# Replacements in a minibinder against a Rhizobiaceae DNA breaking-rejoining protein

The target was a DNA breaking-rejoining protein from Rhizobiaceae, possibly a single domain of it.

Target sequence: MVLVGQQATAADKTVVVKFKPGARSTTVKGSLRGYDGVTYVIGANAGQAMSILFSPKNSSCYFNVTAPGAEEALFNGSTTGNEFSANLDASGNYEAQVYLMRNAARRNETCQYSMTVEIGG

Starting binder sequence: QRYYNRLRKMPPEQLLHYLQNDLREEEARLARLQASRSRSRKRARKIRKTQQEVAVLQQLIASFQQGLAGASPAQQREIRKFMVRLFIREFPDE

Computed backbone of the complex, before any changes:
């Protein structure tokens, strides 16, 4: 272990969301533990509608959505809940980040979940 | 740390709600520890530590709410940055 306490070893996992040919929705399943996170990259275009239904088995597990290039999340699941829906203003890679609330993360809890992403428009 | 990057991206009101949710979870933990039938020294230490964390969260939230009242968007962003630094200092990643 090198000095300078930055380590990327317990890093967020990145998953590119893929739709089957002709499909407008897809469901991904995942799991995370502790302070880990999973980032889902969802390509979309301005003018489309996006919805995400998040179904965690741990009530302290949430997701946020960030638009391409944005500094702040446009959706925070810990405030709003498990459903995101918006008409998109930007084209590019949207990010849905799944994580545990701090207290659950520090207890090293596990979050098993499913996430259904739909893009229409 | 990457976990805390999410806090830095939260708009000020969303960060306030995050902290309030965290407080509720600490209060629930304290209630469970106090209701436990165990009388061990380990339980007693956990109760004291949890009580301290509840008090810190209550103080952070009250200060944050007071700071946001009447603040401009620019001031709110600076207050958010300060609150994130305080939060990380008080609840370092284990």
């Amino acid at each position: 272990m090198v000095l300078v306490g930055q380590q990327a070893t317990a890093a967020d996992k990145t998953v590119v969301v893929k739709f089957k040919p002709g499909a407008r929705s897809t469901t991904v399943k995942g799991s995370l533990r502790g302070y880990d996170g999973v980032t889902y990259v969802i390509g979309a275009n301005a003018g489309q509608a996006m919805s995400i239904l998040f179904s965690p088995k741990n009530s302290s597990c949430y997701f946020n959505v960030t638009a391409p290039g944005a500094e702040e999340a446009l959706f925070n699941g810990s405030t709003t809940g498990n459903e995101f829906s918006a008409n998109l203003d930007a084209s590019g890679n949207y990010e849905a980040q799944v994580y545990l609330m701090r207290n659950a993360a520090r207890r090293n809890e596990t979050c098993q979940y499913s996430m259904t992403v739909e893009i229409g428009g | 740390q990457r976990y805390y990057n999410r806090l830095r991206k939260m708009p000020p009101e969303q960060l306030l709600h995050y902290l309030q949710n965290d407080l509720r979870e600490e209060e629930a933990r304290l209630a469970r520890l106090q209701a436990s039938r165990s009388r061990s020294r380990k339980r007693a230490r956990k109760i004291r530590k949890t009580q301290q964390e509840v008090a810190v969260l209550q103080q952070l939230i009250a200060s944050f709410q007071q700071g946001l009242a009447g603040a401009s968007p620019a001031q709110q962003r600076e207050i958010r940055k300060f609150m994130v630094r305080l939060f990380i200092r008080e609840f370092p990643d284990e």

All structures and binding outcomes described here were computed predictions, not measurements.

## Trial 1: Y3N

Y3N, in the binder's first helix, was predicted to be damaging. Tyr3 had rested against the target's Tyr35, Arg102 and Ala105 and hydrogen-bonded to the backbone of Leu100 and Arg102. Asn3 made no lasting contact, probably because its short amide could neither cover that surface nor reach that backbone.

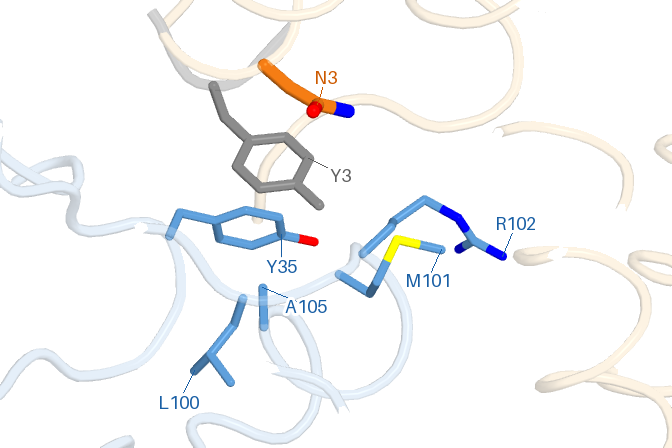
Y3N, with the old side chain in gray, the new one in orange, and target residues including Tyr35, Leu100, Arg102 and Ala105 in blue. In every panel, a dashed line is a polar contact in that particular model; the text goes by what most predictions agree on, which may be fewer bonds.

## Trial 2: E26A

The prediction for E26A, in the second helix, was severely damaging. Glu26 had formed salt bridges with Arg102 and Arg106 and a hydrogen bond with Asn103, all on one target helix. Alanine's methyl group offers neither interaction, and the variant could not be placed reliably on the target. Glu26 stayed.

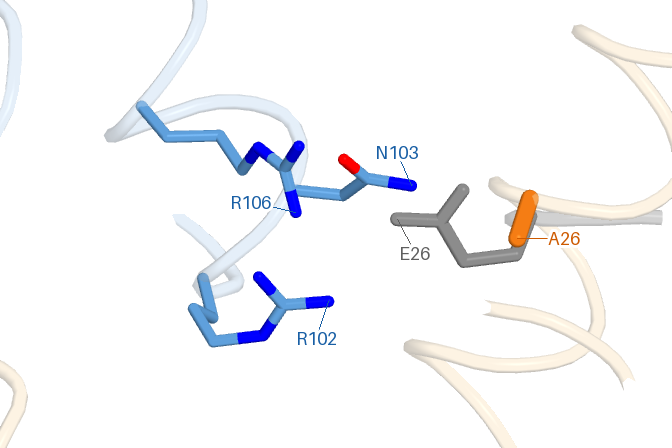
E26A overlaid on the earlier pose, with the target's Arg102, Asn103 and Arg106.

## Trial 3: P11Y

P11Y was predicted to be tolerated, with essentially no change. Pro11, in the loop after the first helix, had only grazed the target's Glu72 and Ala73, whereas Tyr11 lay against Glu72. The extra contact apparently added little, and proline was retained.

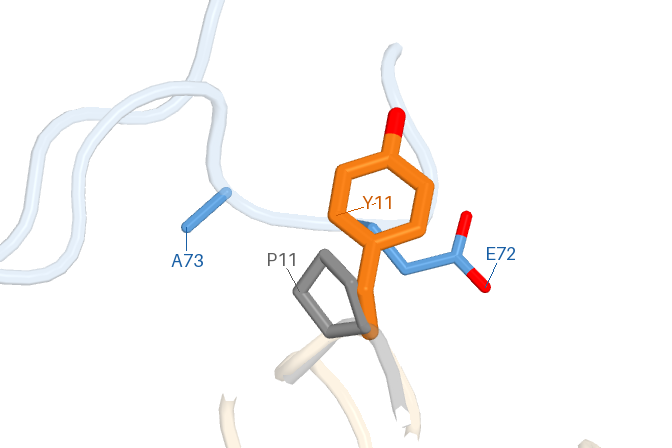
P11Y beside the target's Glu72 and Ala73.

## Trial 4: D93P

Near the binder's C-terminus, D93P was predicted to be highly advantageous. Both aspartate and proline sat against the target's Tyr35, and the binder's Glu26 even lost its close packing with Asn103, so contacts alone did not explain the gain. Proline may have stiffened the tail or offered the aromatic ring a better nonpolar partner. This became the best design so far.

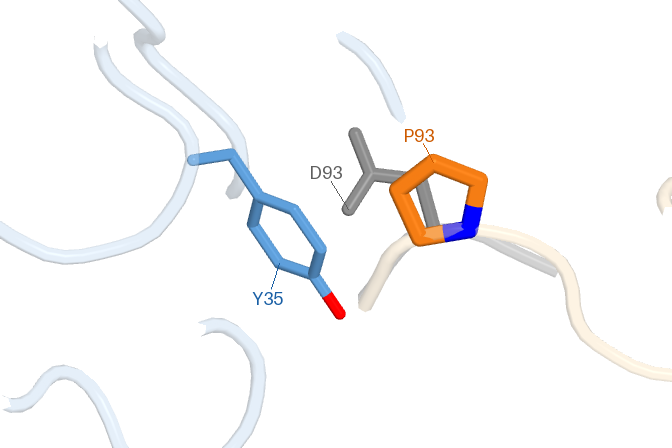
D93P next to the target's Tyr35.

## Trial 5: F91L

F91L, in the same tail, was predicted to be very damaging. Phe91 had leaned on the target's Arg102, and with leucine no dependable binding pose emerged. An aromatic face can attract arginine's positive charge, so hydrophobicity alone may have been insufficient here.

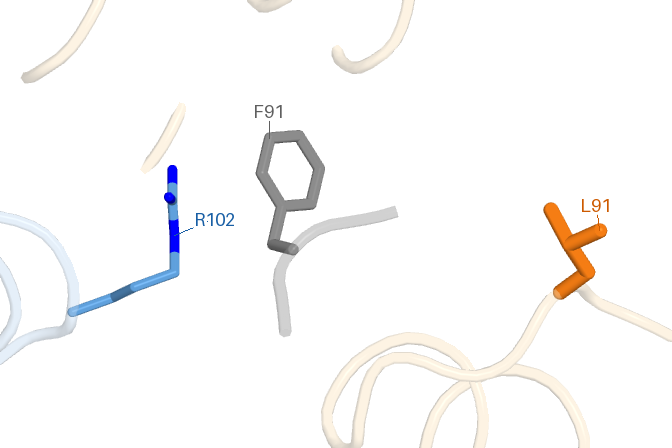
F91L overlaid on the earlier pose, with the target's Arg102.

## Trial 6: Q1N

At the N-terminus, Q1N was predicted to be neutral. Neither glutamine nor the shorter asparagine engaged the target consistently, so there was probably little to gain or lose. Gln1 remained.

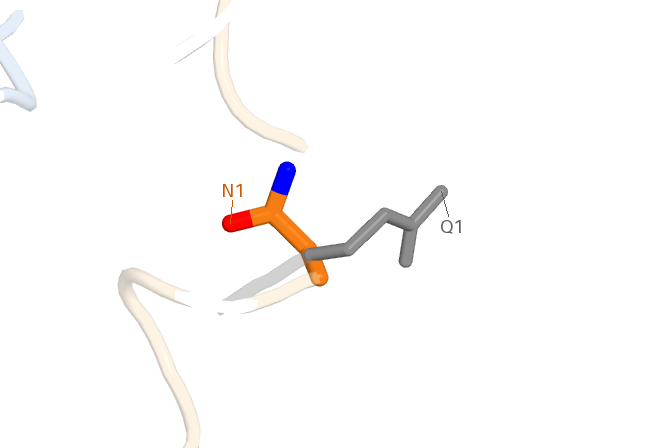
Q1N, with no target residue near enough to show.

## Trial 7: F91A and E94R

Together, F91A and E94R were predicted to be severely damaging. The binder's Phe91 lost the ring that had met the target's Arg102, while Glu94, which had brushed Gln7 and Tyr35, reversed its charge. The variant's placement was uncertain. Ring loss would fit the leucine result, but the blame could not be divided between these replacements.

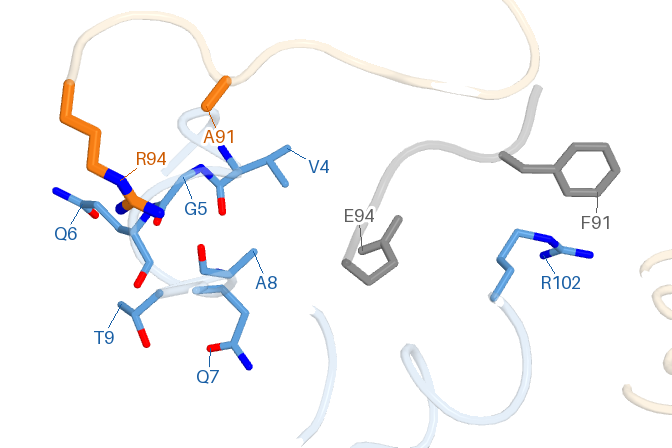
F91A and E94R overlaid on the earlier pose, with target residues including Gln7 and Arg102.

## Trial 8: E94F

E94F, at the last residue, was predicted to be damaging. Phe94 only skimmed the target's Tyr35, and the faint contact with Gln7 disappeared. Elsewhere, the binder's Gln14 gained a hydrogen bond to the target's Asn76. These shifts explained little, although removing a negative charge may have been costly against an arginine-rich site.

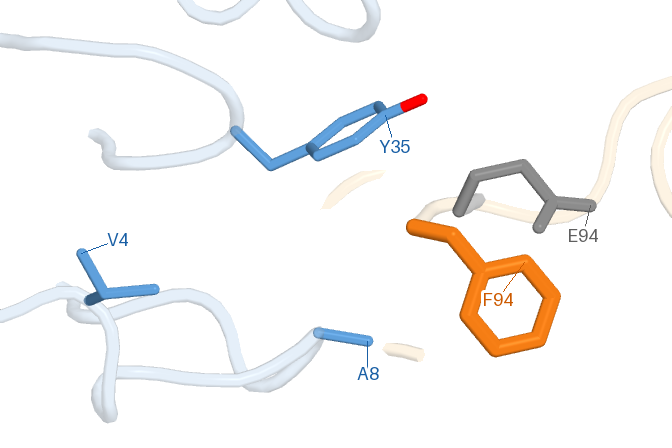
E94F with the target's Val4, Ala8 and Tyr35.

## Trial 9: E26A

Made this time in the design carrying Pro93, E26A was again predicted to be severely damaging. The carboxylate linking the binder to the target's Arg102, Asn103 and Arg106 was gone, and no reliable pose was found. The improved tail apparently could not compensate.

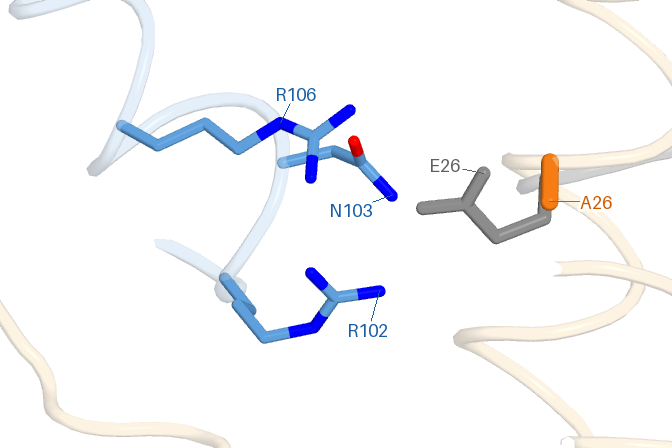
E26A overlaid on the preceding design's pose, near the target's Arg102, Asn103 and Arg106.

## Trial 10: K9D

Reversing a charge in the first helix with K9D was predicted to be highly damaging. The backbone hydrogen bond from position 9 to the target's Ala73 survived. However, the binder's Tyr3 lost its bonds to the target backbone and its contact with Ala105. Aspartate may have been repelled by the target's nearby Glu71 and Glu72, nudging the helix out of place.

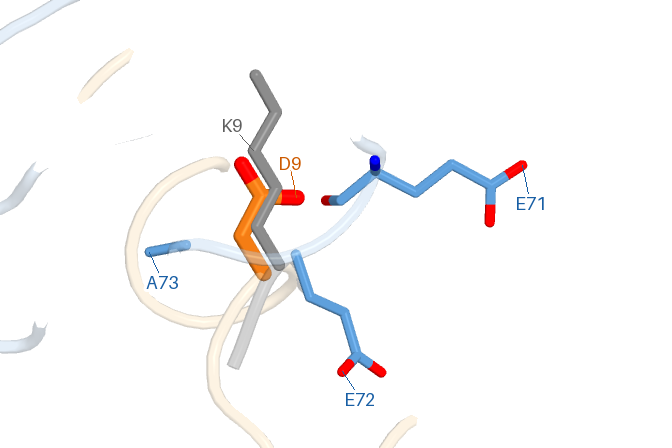
K9D beside the target's Glu71, Glu72 and Ala73.

## Trial 11: R29K

The prediction for R29K, in the second helix, was very damaging. Both side chains put a positive charge near the target's Arg106, and elsewhere the binder's Arg2 lost a salt bridge with the target's Asp12. The contacts offered no clear reason for so large an effect from a conservative replacement.

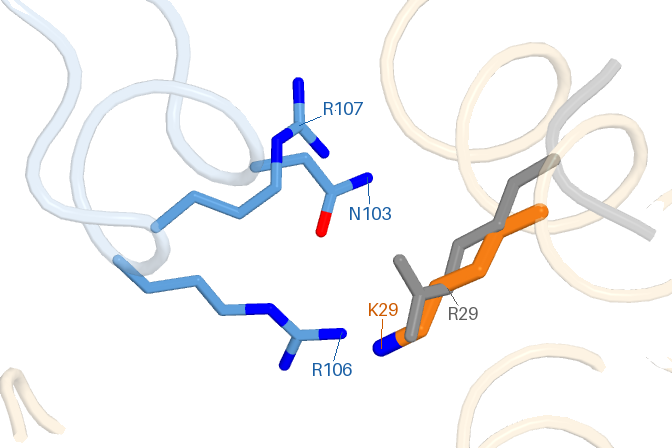
R29K near the target's Asn103, Arg106 and Arg107.

## Trial 12: D22E

Lengthening a second-helix side chain with D22E was predicted to be severely damaging. Glu22 kept aspartate's salt bridge with the target's Arg102, added a hydrogen bond to that residue's backbone, and pressed against Met101 and Arg102. More contact did not mean a better design, perhaps because the extra methylene crowded a spot that already fitted aspartate.

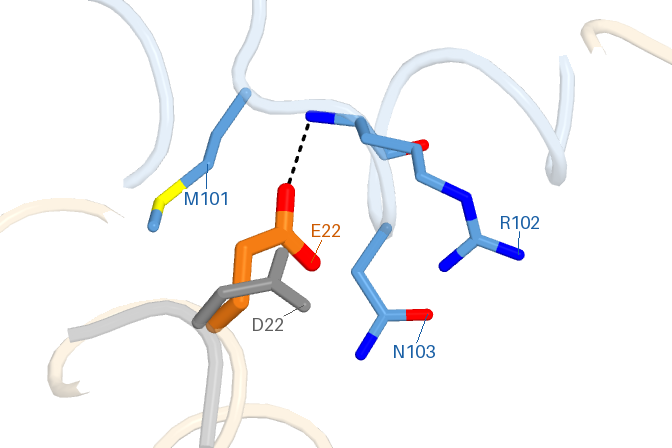
D22E with the target's Met101, Arg102 and Asn103.

## Trial 13: N21K

N21K, also in the second helix, was predicted to be advantageous. Asn21 had hydrogen-bonded to the backbone of the target's Ser78, while Lys21 instead lay along Tyr62 and Met101. Lysine's long hydrocarbon stem plausibly suited these aromatic and nonpolar neighbors. Lys21 joined Pro93 in the best design so far.

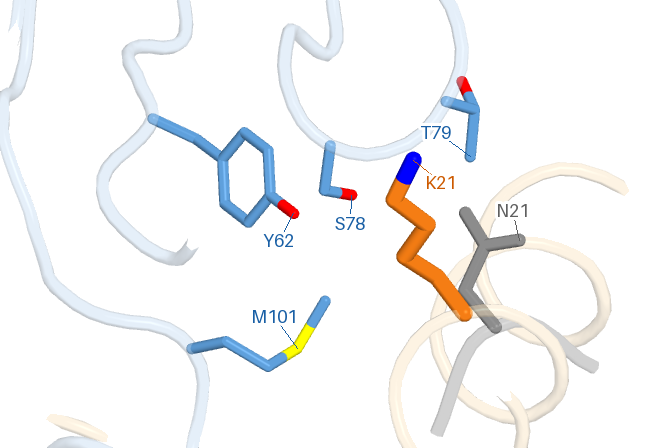
N21K among the target's Tyr62, Ser78, Thr79 and Met101.

## Trial 14: Q14V and E53S

The pairing of Q14V and E53S was predicted to be advantageous. In the second helix, Val14 exchanged glutamine's hydrogen bond with the target's Thr79 for a close fit against Asn76. In the third, Ser53 gave up glutamate's salt bridges with Arg102 and Arg106 and made no persistent contact. The binder's Glu25 also settled against the target's Asn103.

Better packing may have outweighed the lost polar interactions, but neither replacement was tested alone. Both were carried into the best design so far.

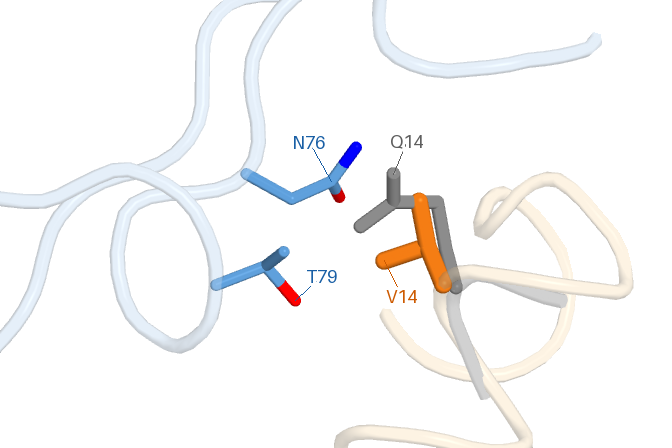
Q14V beside the target's Asn76 and Thr79.

## Trial 15: E94Q

E94Q was predicted to be damaging. By now, the binder's Glu94 formed a salt bridge with the target's Arg106 and a backbone hydrogen bond to Tyr35. Gln94 merely rested against Tyr35, and the binder's Arg29 came close to the like-charged Arg107. Because glutamine is nearly glutamate's size, this pointed to the value of the negative charge, as E94F had hinted.

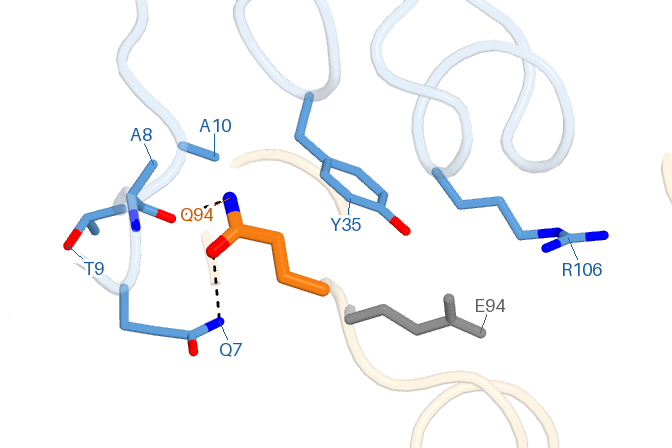
E94Q with target residues including Gln7, Tyr35 and Arg106.

## Trial 16: E26F and F91W

Combining E26F and F91W was predicted to be highly damaging. Phe26 lost glutamate's links to the target's Arg102, Asn103 and Arg106, while Trp91 traded the ring contact with Arg102 for a backbone hydrogen bond. The binder shifted, and its Tyr3 let go of Leu100 and Arg102.

New interactions, from the binder's Arg6 to the target's Asp12 and Tyr35 and from its Lys9 to the target's Glu95, did not make up for this. Losing Glu26 was a likely cause given E26A, but tryptophan's own effect remained unknown.

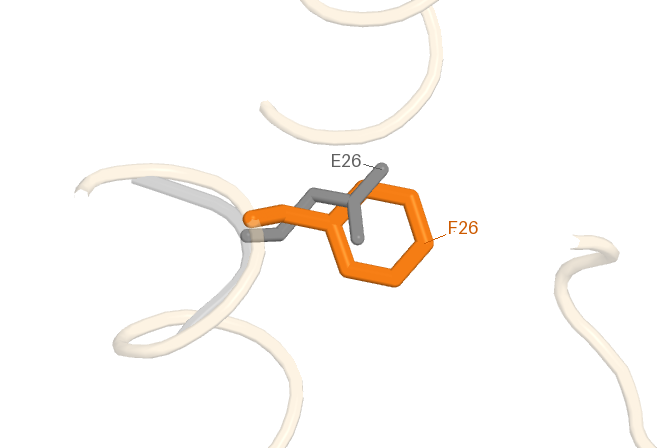
E26F with the old binder overlaid on the new pose, and no target residue near enough to show.

## The resulting design

The best design overall carried Q14V, N21K, E53S and D93P. It was predicted to be far better than the starting binder, with a confidently modelled interface.

Final binder sequence: QRYYNRLRKMPPEVLLHYLQKDLREEEARLARLQASRSRSRKRARKIRKTQQSVAVLQQLIASFQQGLAGASPAQQREIRKFMVRLFIREFPPE

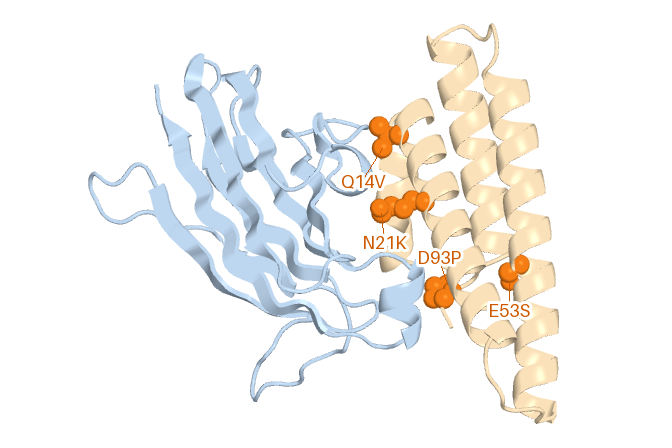
The whole final complex, with the target in pale blue, the binder in pale orange and the changed side chains as orange spheres.

## What this target wants from a binder

The predictions favored a binder that surrounded the target's Arg102 and Arg106 with well-placed acids and aromatic rings. The favored acids were glutamate at binder position 26, the shorter aspartate at 22, and glutamate at 94. Tyr3 supplied both a ring and hydrogen bonds to the target backbone, and Phe91 supplied a ring that leucine could not replace. Not every salt bridge was needed, since Glu53 was lost in an advantageous pair.

Around that center, the predictions favored proline at 93 against the target's Tyr35 and lysine at 21 along Tyr62 and Met101. Valine at 14 and serine at 53 were supported only together. The binder's Tyr18 and Phe87 also contacted the target but were never tested, while positions 1 and 11 accepted the replacements tried without benefit.

The predictions argued against shrinking Tyr3 or Phe91, removing the charge at 26 or 94, lengthening Asp22, or putting an acid at 9 near the target's acidic loop. They also favored keeping Arg29, despite its positively charged neighbor on the target, because even lysine there was predicted to be very damaging.